# Reading a nanobody interface on cis-2,3-dihydrobiphenyl-2,3-diol dehydrogenase

The target is cis-2,3-dihydrobiphenyl-2,3-diol dehydrogenase, an enzyme from Gammaproteobacteria. Its site combines loops and helices bearing aromatic and positively charged side chains.

Target sequence: MSALESKVAFVSGGADGIGLAVVERFIQEGARVAVLDINQEKLAALQVQHPERVCTVCGDVTSYEDNQKVVELAVQRFGRLDTFVGNAAIFDYFAPLSRIQSEQLASSFDRLFRVNVLGYMNGVKASLDALKASQGNIVLTVSNSGFYPGGGGILYVTSKHAVVGLIKQLAYELAPDIRVNGVSPGATDTEMKSVEGVSRKSQPLNHIDGFHEKAAQAVPLKRIAAPADHTSLYVLLASNEQSPMTTGCVIHSDGGWIAR

Starting nanobody, numbered sequentially: QVQLVESGGGLVQAGGSLRLSCVVSGSNFVIIQSGWYRQAPGKQRELVAAIDLFLPDEYVDSVKGRFTISKDNAKKTVYLQMNSLKPEDTADYFCNLRLYTPGGGNVWGQGTQVTVSS

Every structure and outcome here is computed, not measured. Each variant changes the nanobody and is compared with the template, the best design so far.

## I to L at position 32, T to L at position 101

I32 in CDR1 rests against target F94, while T101 in CDR3 grazes target P149, G150 and W257. True or false: these changes are predicted to favor binding.

Result: True, and this becomes the template. L32 keeps its contact, L101 also brushes target A218, and binder D57 gains a salt bridge to target K201. Leucine may suit these nonpolar surfaces, though neither change is tested alone.

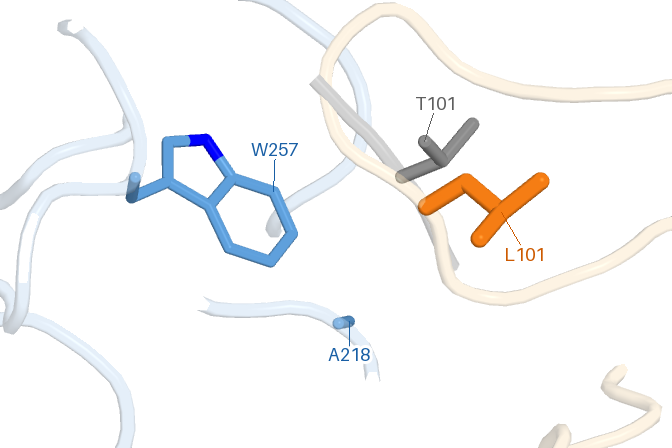
T to L at position 101 near target A218 and W257, with the old side chain gray, the new orange and target residues blue. Only one of the repeated predictions is pictured each time, with dashes for its possible hydrogen bonds; the text goes by what most predictions agree on, which may be fewer bonds.

## P to G at position 102, G to Q at position 104

In CDR3, P102 lies against target Y148 and W257, and G104 skims target P149 and G150. Does this pair weaken or strengthen predicted binding?

Result: It weakens it greatly, leaving no reliable pose. Losing proline's rigidity or glycine's freedom may unsettle the loop.

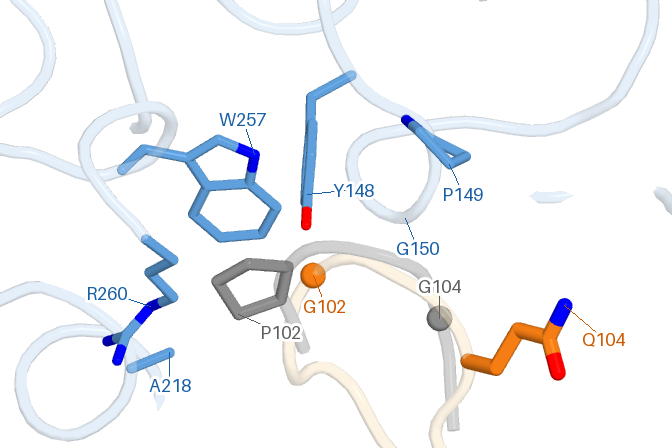
P to G at position 102 and G to Q at position 104, overlaid on the earlier pose near target Y148, P149 and W257.

## I to V at position 31, A to I at position 50

Neither I31 in CDR1 nor A50 in CDR2 consistently touches the target. True or false: these changes alter predicted binding very little.

Result: False; it improves, and both enter the template. V31 still makes no steady contact, but I50 reaches target R99, possibly using the nonpolar stem of that arginine.

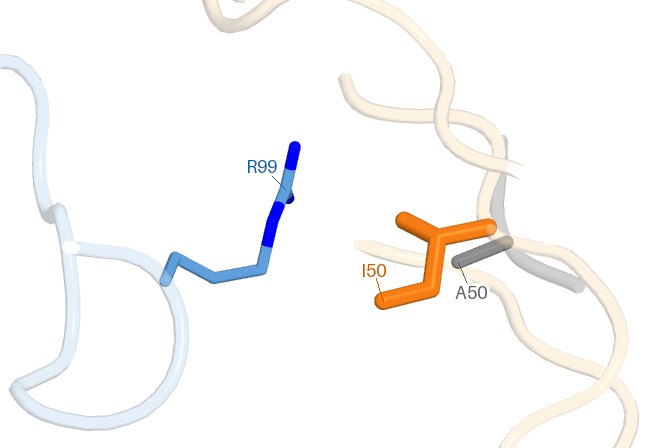
A to I at position 50, beside target R99.

## L to G at position 55, R to N at position 98

L55 in CDR2 contacts target A95. R98 in CDR3 hydrogen-bonds to the backbone of target F94 and leans on target P96. True or false: shortening both should favor binding in the model.

Result: False; it is strongly disfavored, and no dependable pose emerges. The shorter residues probably cannot reach this target loop.

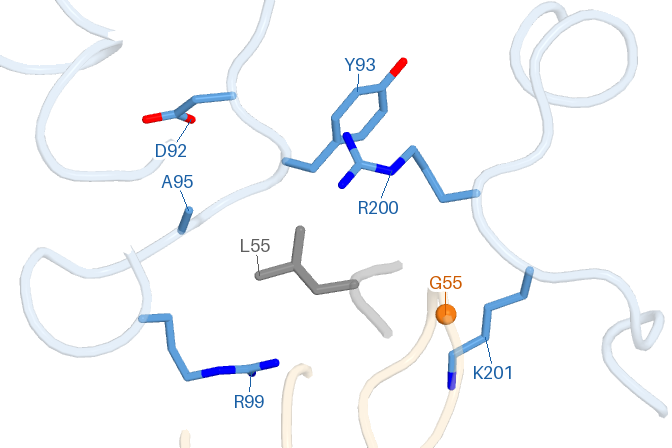
L to G at position 55, overlaid on the earlier pose near target A95 and R99.

## E to F at position 58, L to S at position 101

E58 forms a salt bridge with target R99, and L101 lightly touches target P149, G150 and W257. Is binding expected to weaken or strengthen?

Result: It weakens. F58 only grazes target R99, and binder I50 loses that contact too. S101 keeps the light contacts, making the missing charge pair the likelier cause.

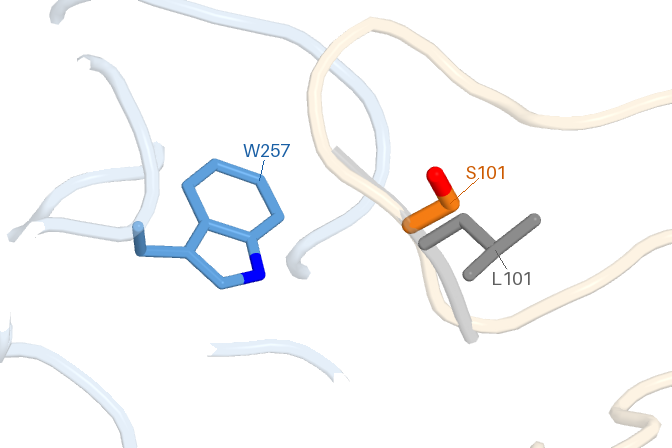
L to S at position 101, beside target W257.

## F to R at position 29, P to K at position 56

F29 in CDR1 brushes target K214, and P56 in CDR2 makes a backbone hydrogen bond to target R99. True or false: predicted binding hardly changes.

Result: False; it deteriorates sharply, with no trustworthy pose. Both changes put positive charge near positive target residues, so repulsion is plausible.

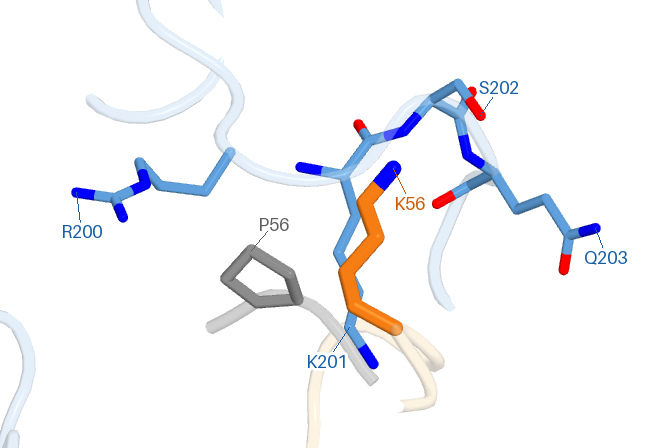
P to K at position 56, overlaid on the earlier pose near target R200 and K201.

## I to D at position 50, F to L at position 54

I50 touches target R99, and F54 in CDR2 nestles against target Y93 and F94. True or false: this variant is predicted to favor binding.

Result: False; it is heavily disfavored. Yet D50 forms a salt bridge with target R99, and L54 keeps both aromatic partners while adding target L205. These contacts do not explain the loss.

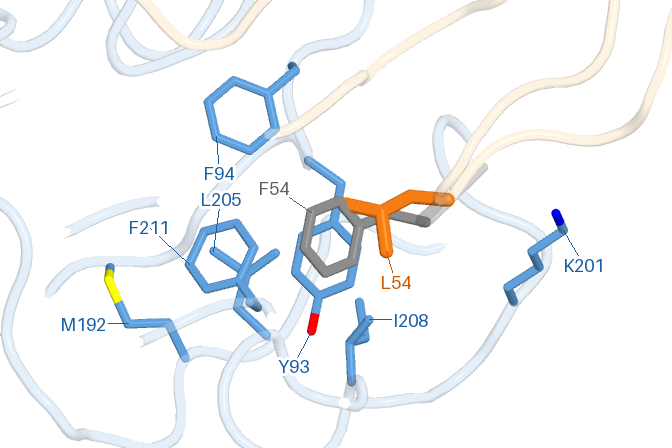
F to L at position 54, near target Y93, F94 and L205.

## L to I at position 32, I to A at position 50

L32 meets target F94 and I50 meets target R99. Does restoring the starting residues weaken or strengthen modelled binding?

Result: It weakens it. I32 still meets target F94, but A50 falls short of target R99. That lost contact may matter, despite a new backbone hydrogen bond between binder G104 and target P149.

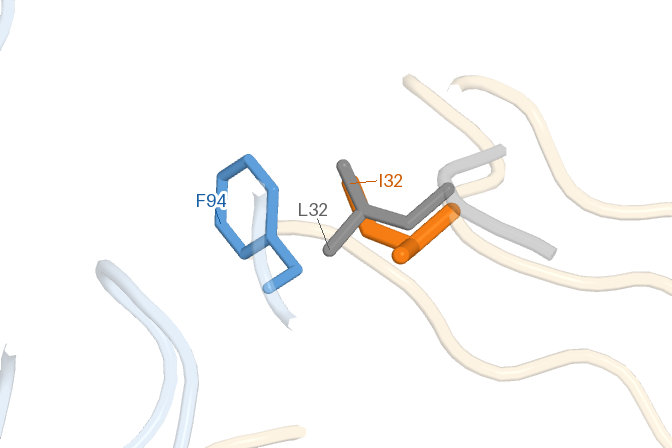
L to I at position 32, beside target F94.

## F to K at position 29, P to M at position 102

F29 skims target K214, while P102 sits against target W257. True or false: these changes leave predicted binding about the same.

Result: False; it falls steeply, and the pose is uncertain. Both positions have now appeared in two large losses, suggesting that their rings matter, though neither is isolated.

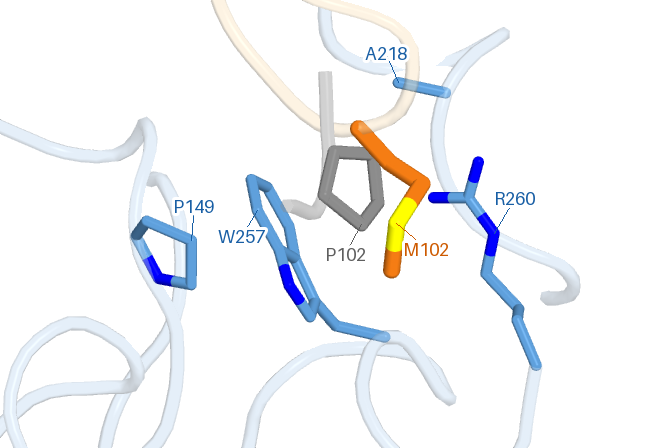
P to M at position 102, near target P149, A218, W257 and R260.

## N to H at position 28, G to A at position 103

N28 in CDR1 contacts target Q217, and G103 shares a backbone hydrogen bond with target P149. True or false: this pair is expected to favor binding.

Result: False; it disfavors binding. H28 keeps its partner, but A103 loses the hydrogen bond, and binder V30 and Y100 leave target A215. The loop may need a backbone shape that glycine adopts most easily.

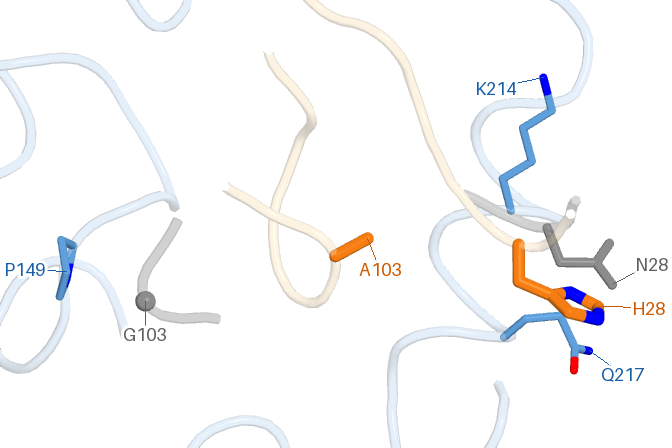
N to H at position 28 and G to A at position 103, with target P149, K214 and Q217.

## D to A at position 52, G to E at position 103

D52 in CDR2 forms a salt bridge with target R99 and a backbone hydrogen bond to target K201. G103 bonds to target P149. Does predicted binding weaken or strengthen?

Result: It weakens markedly. A52 retains only the backbone bond, and E103 makes no steady contact. Losing two anchors together probably explains the drop.

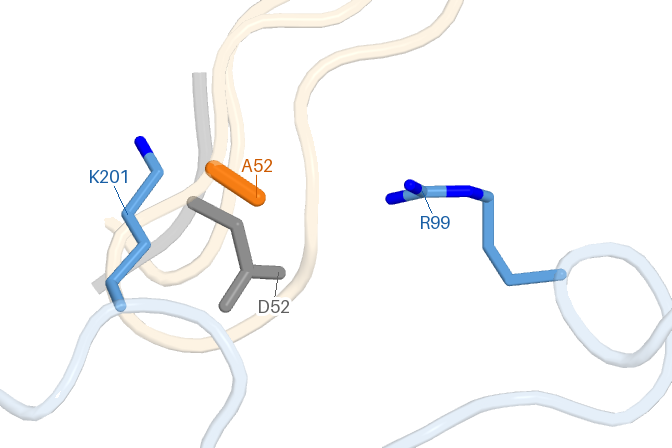
D to A at position 52, near target R99 and K201.

## I to Y at position 50, L to W at position 101

I50 rests on target R99, while L101 grazes target P149, G150 and W257. True or false: two aromatic replacements make little difference to computed binding.

Result: False; it worsens greatly, with no convincing pose. One or both rings may be too bulky.

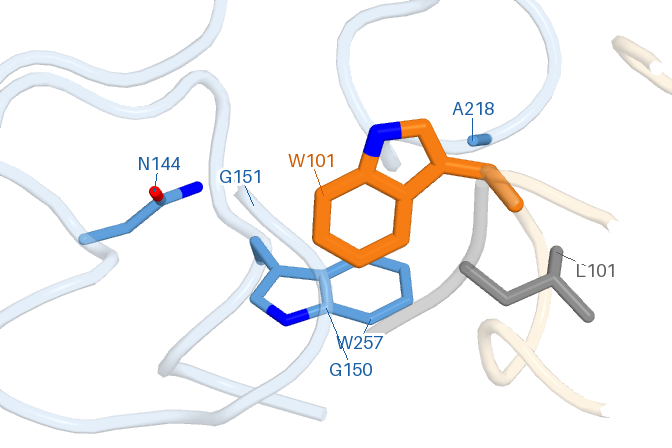
L to W at position 101, near target G150, G151 and W257.

## N to S at position 28, L to R at position 101

N28 lies against target Q217, and L101 skims target P149, G150 and W257. True or false: these changes are predicted to favor binding.

Result: True, and this becomes the template. S28 only brushes target K214 and Q217, and R101 adds a light touch on target A218. Binder F29 now settles against target Q217 and A218, and binder Y100 also reaches that alanine. The benefit may come through these neighbors.

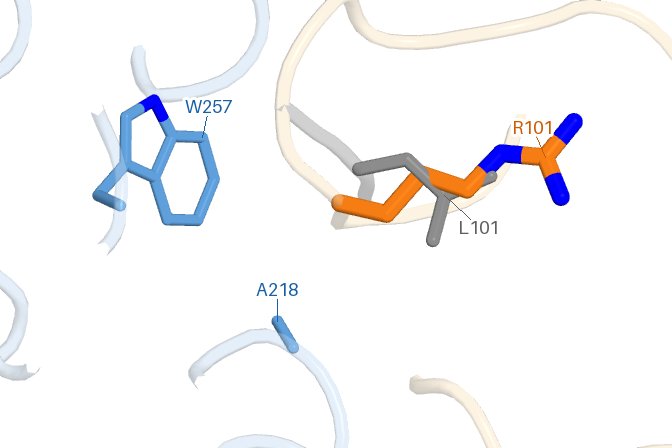
L to R at position 101, near target A218 and W257.

## F to W at position 54, Y to L at position 100

F54 contacts target Y93 and F94 and shares a backbone hydrogen bond with target K201. Y100 in CDR3 spans target F94, A215, A218 and W257. Does modelled binding weaken or strengthen?

Result: It weakens substantially. W54 adds target P204, L205 and I208, but L100 keeps only target F94, and binder G103 loses its hydrogen bond. Leucine seems unable to bridge the surfaces that tyrosine does.

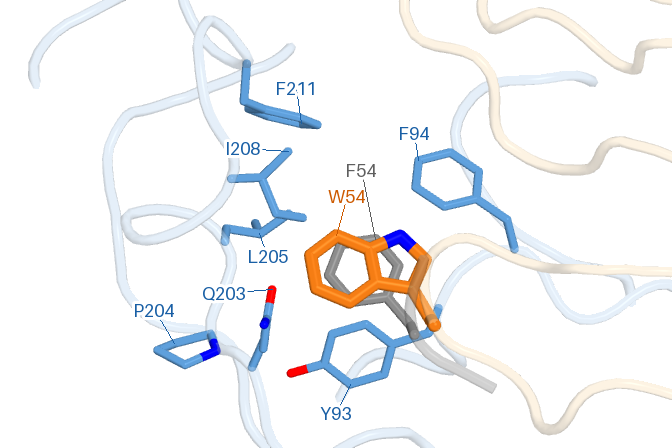
F to W at position 54, near target Y93, F94, P204, L205 and I208.

## What this target wants

The best design carries S28, V31, L32, I50 and R101. It is predicted to bind far better than the start, with a confidently modelled interface.

Final sequence: QVQLVESGGGLVQAGGSLRLSCVVSGSSFVVLQSGWYRQAPGKQRELVAIIDLFLPDEYVDSVKGRFTISKDNAKKTVYLQMNSLKPEDTADYFCNLRLYRPGGGNVWGQGTQVTVSS

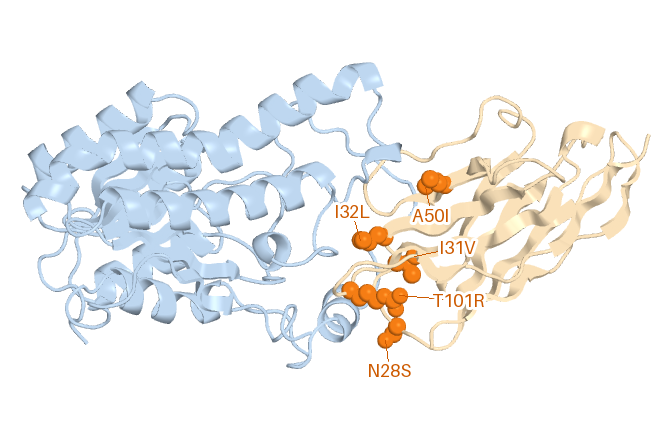
The final complex, with the target pale blue, the binder pale orange and side chains differing from the start as orange spheres.

Because changes come in pairs, individual preferences are inferences. The predictions favor acidic binder residues at 52, 57 and 58 facing target R99 and K201, with a medium-sized nonpolar residue at 50.

They also favor binder L32, F54, L55 and R98 along the target's Y93 to P96 loop, and binder F29 and V30 against the helix bearing target A215 and A218. In CDR3, they favor Y100 spanning target F94 and W257, a rigid P102, and G103 bonding to target P149. Binder position 101 accepts leucine or arginine.

The predictions argue against positive charge at binder positions 29 and 56, large rings at 50 and 101, and replacing the proline or glycines at 102 to 104.